Target, glutaredoxin from Actinomycetes: MTAAHDTEPVRITVVDAPGCHFCEDAHEALAAMVRAGHRLEVRTIGVGSSEGRALVQRHRAALSPLVLVDGAFFSHGRLPKGKLLQLLESRPSAPAHATTAEA

Starting design, an 85-residue minibinder: SNASEEDIELIAEMRANFLREILGDDEGEIERLIEMAARNLAIVFGVSVRKMRRILRRMLRLLRRNGGRLSEEEQRRIAREVLNQ

Predicted starting complex, target first:
Amino acid sequence: MTAAHDTEPVRITVVDAPGCHFCEDAHEALAAMVRAGHRLEVRTIGVGSSEGRALVQRHRAALSPLVLVDGAFFSHGRLPKGKLLQLLESRPSAPAHATTAEA
Amino acid sequence: SNASEEDIELIAEMRANFLREILGDDEGEIERLIEMAARNLAIVFGVSVRKMRRILRRMLRLLRRNGGRLSEEEQRRIAREVLNQ
Repeated sequence: MTAAHDTEPVRITVVDAPGCHFCEDAHEALAAMVRAGHRLEVRTIGVGSSEGRALVQRHRAALSPLVLVDGAFFSHGRLPKGKLLQLLESRPSAPAHATTAEA
Repeated sequence: SNASEEDIELIAEMRANFLREILGDDEGEIERLIEMAARNLAIVFGVSVRKMRRILRRMLRLLRRNGGRLSEEEQRRIAREVLNQ
């Protein structure tokens, strides 16, 4: 079942830092997922900005990048690509309130 | 530097969680992750990378000696001592 391809894109927030190899890898992975057909809206925030510092502090993220999925903490440091794909594929094909999963 | 008590407390809390997460990694990976965290947190808190690295290493040593436990008081003390140099 294809998750969410006809609904709002999944919002990805990346709080990144200069000279950060994990950050470069994360951006590459996200771009590849978009090319593969995943509907992602990627927003990048510098860790040095006021919003970036607040997000890092709020989510206790010692490593860059901090990655949020729809505003919820997902990872910090090396982006676990397999876990992210698993998360994206587990989403319902329609808004969550439209499906009863346990039948 | 004039780190606030709120910054000292937040620095202590953020580092304890991070350090507990990496305790199971090998020594080479731990050193790389500490360096990366030091650079990241130096930006976040507006302090030198050198100071942040010292805080992380001191906390890691104590965490290891205490079986993965480090009191909030000890964490704040280390952060305060290093940041006030």

The site on the target comprised helical residues F22, R53, V56 and Q57, strand residue H76, and loop residues V47, G48, R60 to S64 and R78. The starting binder faced it with its first two helices. All structures and binding outcomes described here were computed, and none was tested by experiment. Mutations always refer to the binder, and each round was compared with the current lead, initially the starting design.

## Round 1

With F18L, E21R, A37E and N40K, computed binding went down sharply, and the variant could not be placed reliably on the target. In the lead, F18 and A37 had rested against target A62, E21 had hydrogen-bonded to target H76, and N40 had hydrogen-bonded to the target's A61–A62 backbone and S64. Long charged side chains may have been hard to bury against this loop, although no mutation was tested separately.

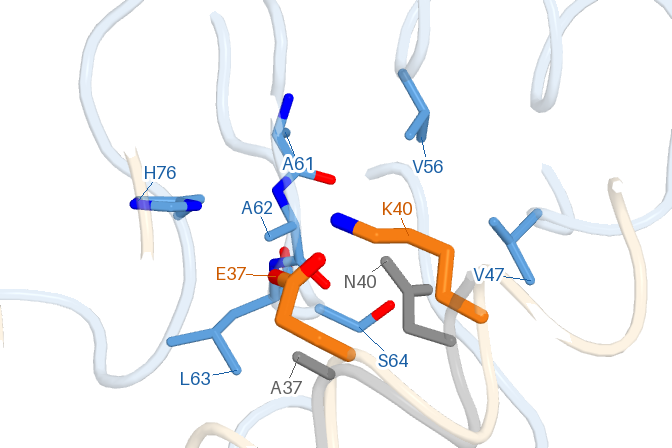
N40K and A37E near target A61 to S64, with the variant overlaid on the lead's pose, old side chains in gray, new ones in orange and target residues in blue. Dashes in these pictures mark polar contacts in a single prediction; a bond that most other predictions lack is treated as absent in the text.

## Round 2

E21Q, L33K, A37G and I43Y had a strongly negative predicted effect, leaving no dependable model of the complex. On helix 2, L33 had touched target L63 and I43 had touched target V47, both hydrocarbon pairings that a lysine or a bulky tyrosine might disturb. Glycine at 37 removed the methyl group facing target A62 and could also have loosened the helix, while Q21 lacked the charge of the original partner of target H76.

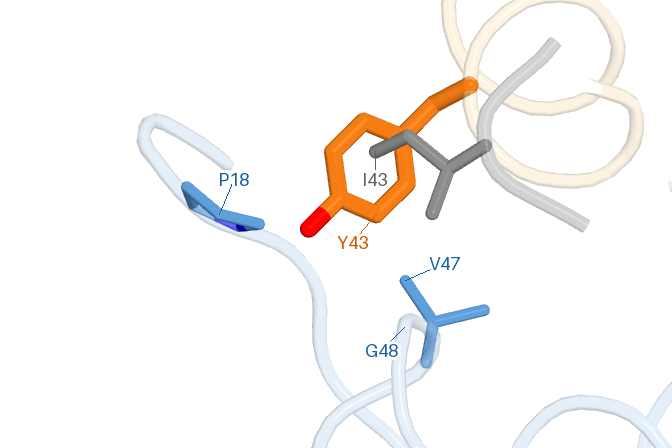
I43Y beside target P18, V47 and G48.

## Round 3

The variant carrying M14R, F18Y, L41F and I43V was expected to be a much weaker binder, and its position on the target was uncertain. M14 had lain against target V56 and R60, so an arginine there may have been repelled by R60. F18 and L41 had both met target A62, where an added hydroxyl or a larger ring might not fit. Valine at 43 offered less reach toward target V47.

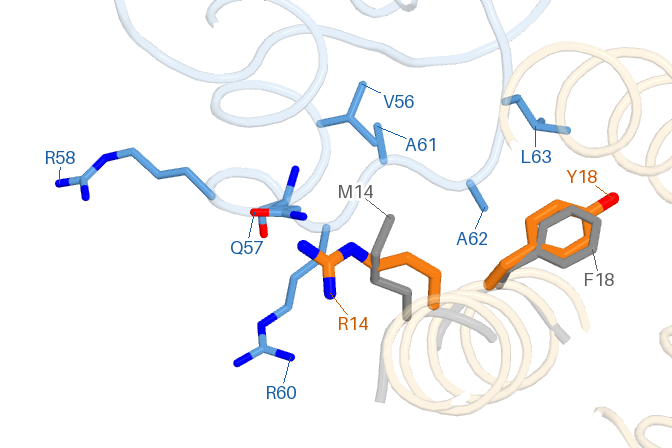
M14R and F18Y near target V56, R60, A62 and L63.

## Round 4

L10F and E21Y, both on helix 1, sent computed binding far down. No trustworthy bound arrangement emerged. L10 had sat against target Q57 and R60, and E21 had supplied the hydrogen bond to target H76. Rigid aromatic rings may have suited these polar neighbors less well than the leucine and carboxylate did, but the two effects could not be separated.

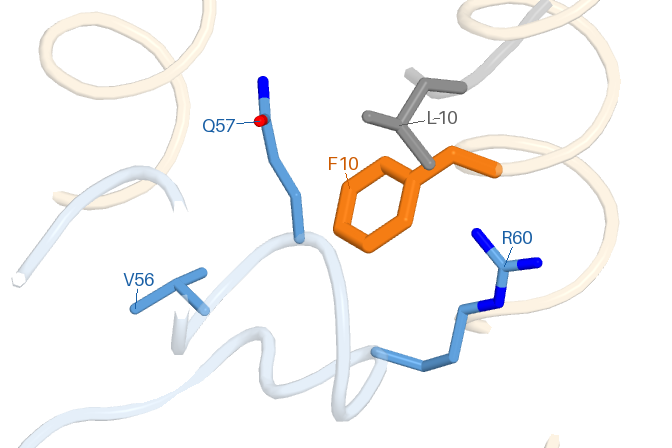
L10F beside target V56, Q57 and R60.

## Round 5

For M36F, I43L, V44L and F45N, the predicted effect was large and negative, and the binding mode was unresolved. These helix 2 positions had contacted target F22 (M36), V47 (I43), R53, V56 and Q57 (V44), and Q57 (F45). All but F45N stayed nonpolar, so either side-chain shape mattered here or losing the F45 ring was costly.

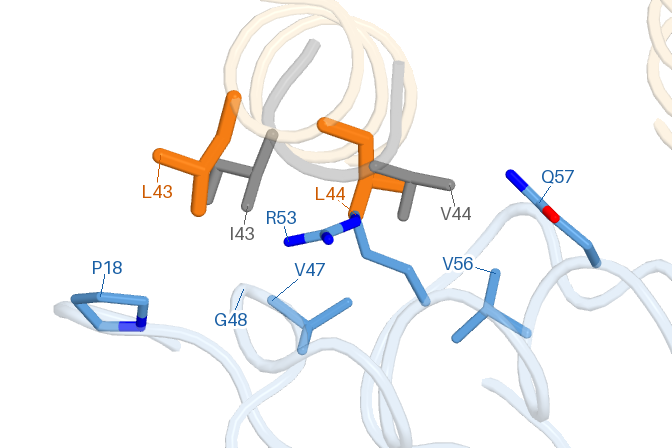
V44L and I43L near target V47, R53, V56 and Q57, with the variant overlaid on the lead's pose.

## Round 6

Computed binding dropped steeply with N17D, M36I, A37L and V44K, and the model settled on no clear placement. N17 had only grazed target R60, and any attraction from an aspartate was not enough to offset the set. Leucine at 37 may have crowded target A62, while lysine at 44 put a long, positive side chain where valine had fitted against target R53 and V56.

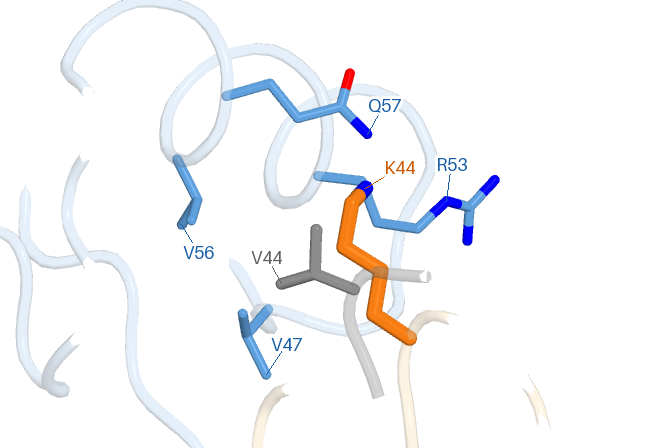
V44K near target V47, R53, V56 and Q57, with the variant overlaid on the lead's pose.

## Round 7

L10M, A37G, L41A and V44A gave a design expected to bind far more weakly, with no reliable docked structure. The helix 2 mutations all trimmed side chains, at 37 and 41 facing target A62 and at 44 facing the target helix around V56. This probably removed nonpolar surface that the interface needed. The role of the more flexible methionine at 10 remained unknown.

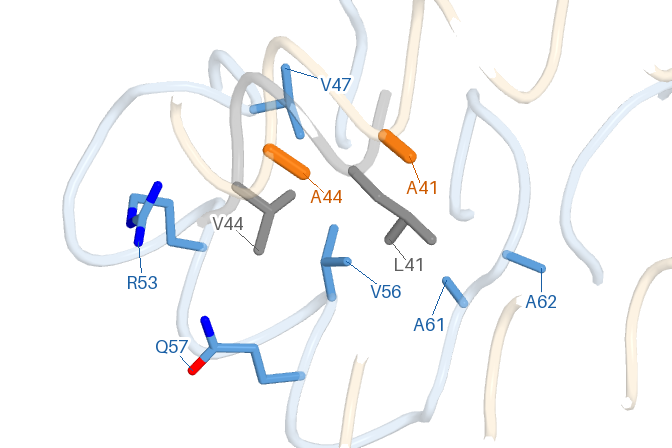
V44A and L41A near target R53, V56, Q57, A61 and A62.

## Round 8

The predicted effect of L10I, F18Y, A37E and I43R was strongly negative, and the complex was poorly defined. A37 and I43 had made nonpolar contacts with target A62 and V47, neither of which has a side chain able to compensate a charge. F18Y added a polar group near target A62 and L63 as well. As in round 1, the cost of burying charge was a plausible explanation.

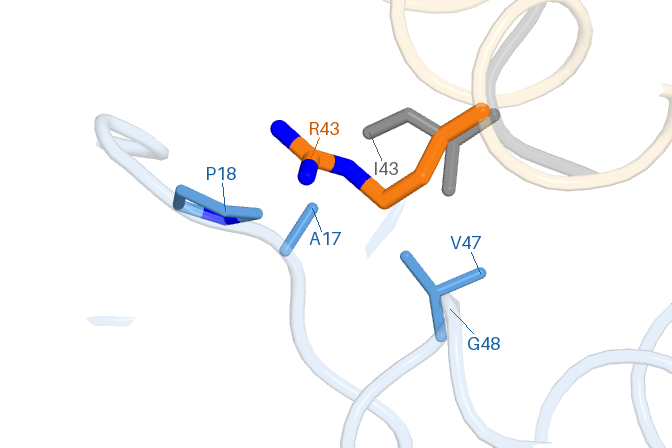
I43R near target A17, P18, V47 and G48, with the variant overlaid on the lead's pose.

## Round 9

A much weaker binder was predicted from L10H, N17L, M36L and V44R, again without a credible placement. Histidine made position 10 more polar where leucine had covered target Q57 and R60. Arginine at 44 was far larger than valine and shared the charge of nearby target R53. Position 44 had now been shrunk, enlarged and charged without a predicted benefit, though always alongside other mutations.

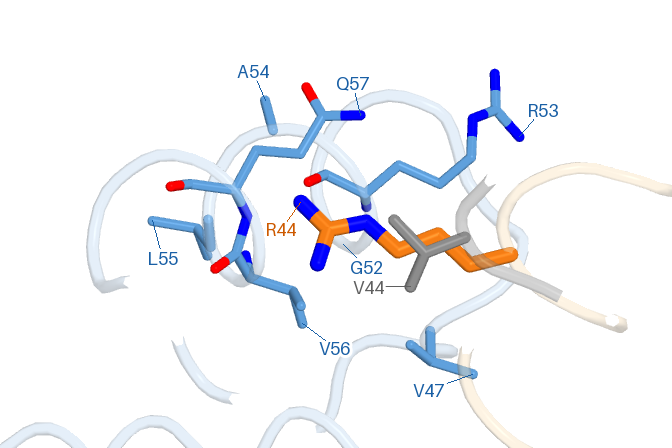
V44R near target V47, R53, V56 and Q57, with the variant overlaid on the lead's pose.

## Round 10

After E13D, M36W, A37V and N40H, computed binding went down by a wide margin, and the contacts could not be assigned with confidence. E13 had formed a salt bridge with target R60, which the shorter aspartate might not reach. The other mutations all added bulk to helix 2, and the histidine ring at 40 may have been too large for the space beside target A62 and S64.

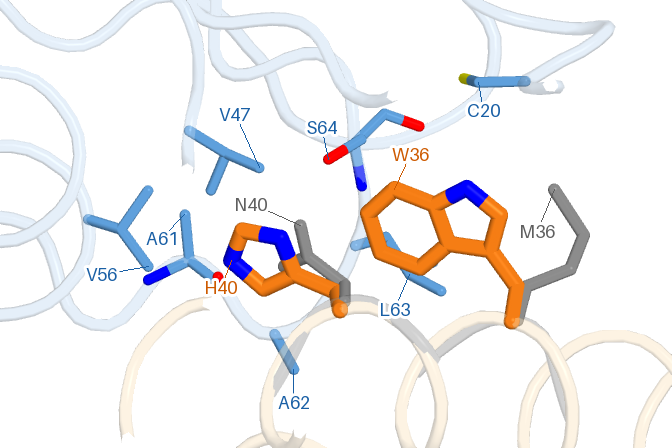
N40H and M36W near target C20, V47 and A61 to S64, with the variant overlaid on the lead's pose.

## Round 11

With M14I and N40L, computed binding went up, and this variant became the current lead. Position 14 kept its contact with target R60 and exchanged target V56 for A62. L40 gave up the asparagine's hydrogen bonds and instead nestled among target V47, A62, L63 and S64. Nonpolar contact around A62 apparently made up for the lost bonds, although neither mutation could be credited alone.

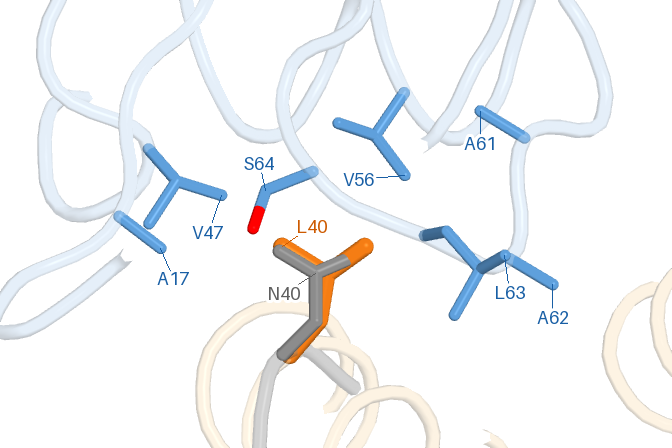
N40L among target V47, V56 and A61 to S64.

## Round 12

E21K and V44L had a large negative predicted effect relative to the new lead, and the bound arrangement became uncertain. Lysine reversed the charge of the residue that had hydrogen-bonded to target H76. Leucine at 44 was longer than the valine that had fitted against target R53, V56 and Q57. Either could have been responsible, since both positions had also been changed in earlier variants with steep predicted losses.

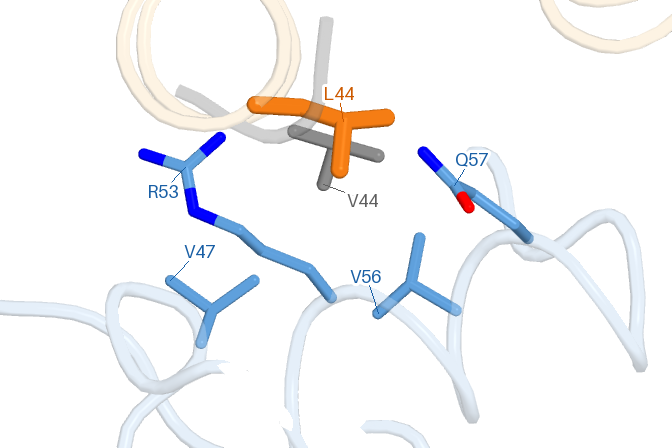
V44L beside target V47, R53, V56 and Q57.

## Round 13

The design with I14V, E29L, A37K and L41D was expected to be a far weaker binder and had no well-supported position on the target. Valine shortened the side chain lying against target R60 and A62, whereas E29 had made no consistent contact. A37 and L41 only brushed the target loop in this lead, but charges so close to A62 may still have been costly.

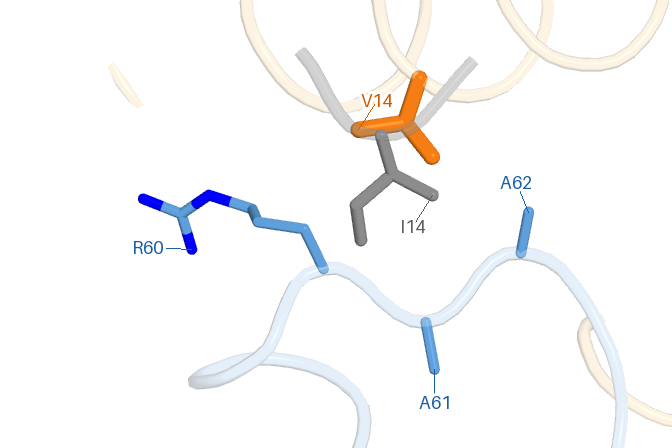
I14V beside target R60, A61 and A62.

## Round 14

E6A, R32Y, L40T and V82E had a positive predicted effect, and all were carried forward in the current lead. T40 kept contact with target A62 and hydrogen-bonded to target S64, including its backbone, combining a methyl group and a hydroxyl in a compact side chain. Y32 lay against the ring of target F22, where R32 had made no lasting contact. Meanwhile, binder M36 lost its contact with target F22, and binder L33 its contact with target L63. Positions 6 and 82 had no stable target contacts before or after, so T40 and Y32 were the likelier contributors, though neither was isolated.

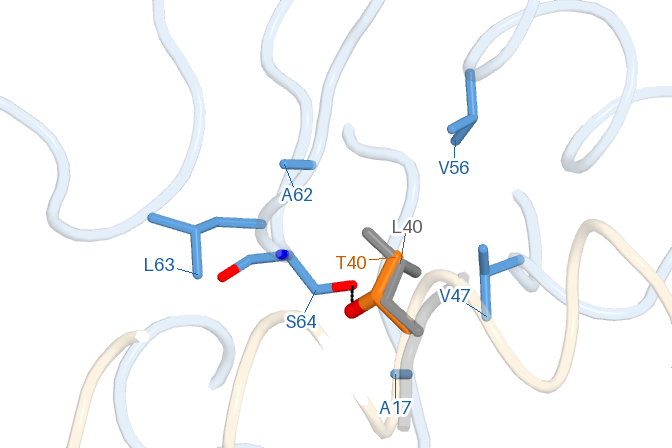
L40T near target V47, A62, L63 and S64.

## Round 15

D25R and M36E brought computed binding down sharply. Loop position 25 made no consistent target contact in either form. M36 had skimmed target L63, and E36 lightly touched both L63 and C20, placing a charge by largely nonpolar neighbors. Binder T40 lost its contact with target A62, although binder N17 gained a hydrogen bond to the target R60 backbone and binder L33 regained target L63. These mixed shifts did not fully explain so large a drop.

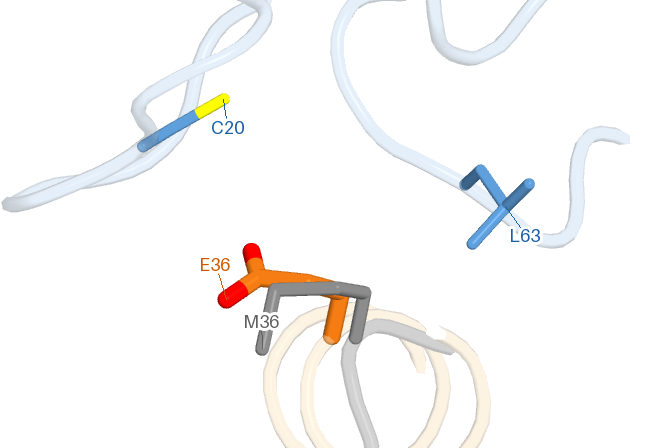
M36E beside target C20 and L63.

## Round 16

With L10F and E29R, the design was expected to be a much weaker binder. F10 kept the leucine's contacts with target Q57 and R60 and added V56. E29 had been in slight contact with target R78, whereas the like-charged R29 made no regular contact. Elsewhere, the hydrogen bond from binder E21 to target H76 disappeared, as did the contact of binder T40 with target A62. The larger ring or the charge reversal may have shifted the binder enough to outweigh the added contact.

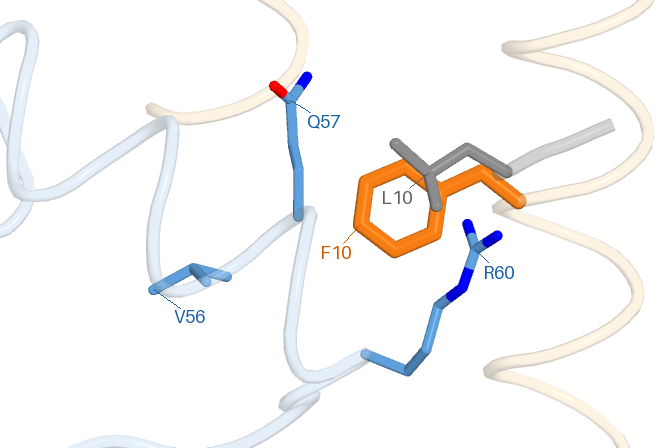
L10F beside target V56, Q57 and R60.

## Final design

The best design overall came from round 14 and differed from the start by E6A, M14I, R32Y, N40T and V82E. It was expected to be a much stronger binder than the starting design, and its interface was modelled with confidence.

Final sequence: SNASEADIELIAEIRANFLREILGDDEGEIEYLIEMAARTLAIVFGVSVRKMRRILRRMLRLLRRNGGRLSEEEQRRIAREELNQ

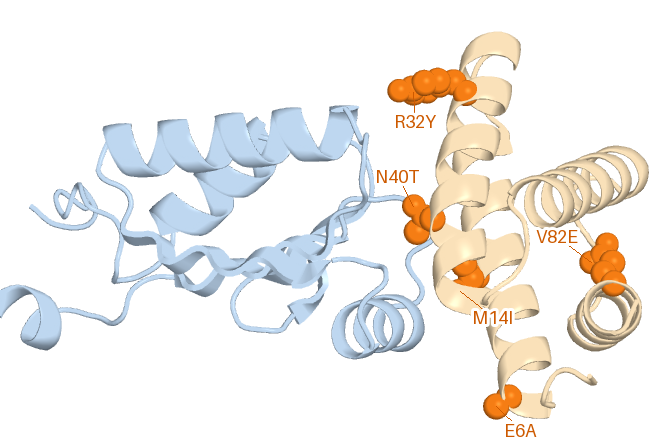
The final complex, with the target in pale blue, the binder in pale orange and side chains that differ from the start as orange spheres.

The predictions favored a close, mostly nonpolar fit around target A62, made by binder I14, F18, A37, T40 and L41. Position 37 did best as alanine, and position 40 as a compact, uncharged residue, with threonine also hydrogen-bonding to target S64. Around this center, the favored design placed aliphatic L10 against target Q57 and R60, I43 against target V47, and V44 against target V56 and Q57. Aromatic Y32 and L33 covered target F22, while the glutamates E13 and E21 paired with target R60 and H76.

The predictions disfavored designs with charges facing target A62, L63 or V47, or with positive residues beside the target's arginines. They also went against a ring at binder position 10, any tested replacement of A37 or V44, and loss of either interface glutamate. Because every round combined mutations, these preferences were inferred from patterns across variants and were not established for single residues.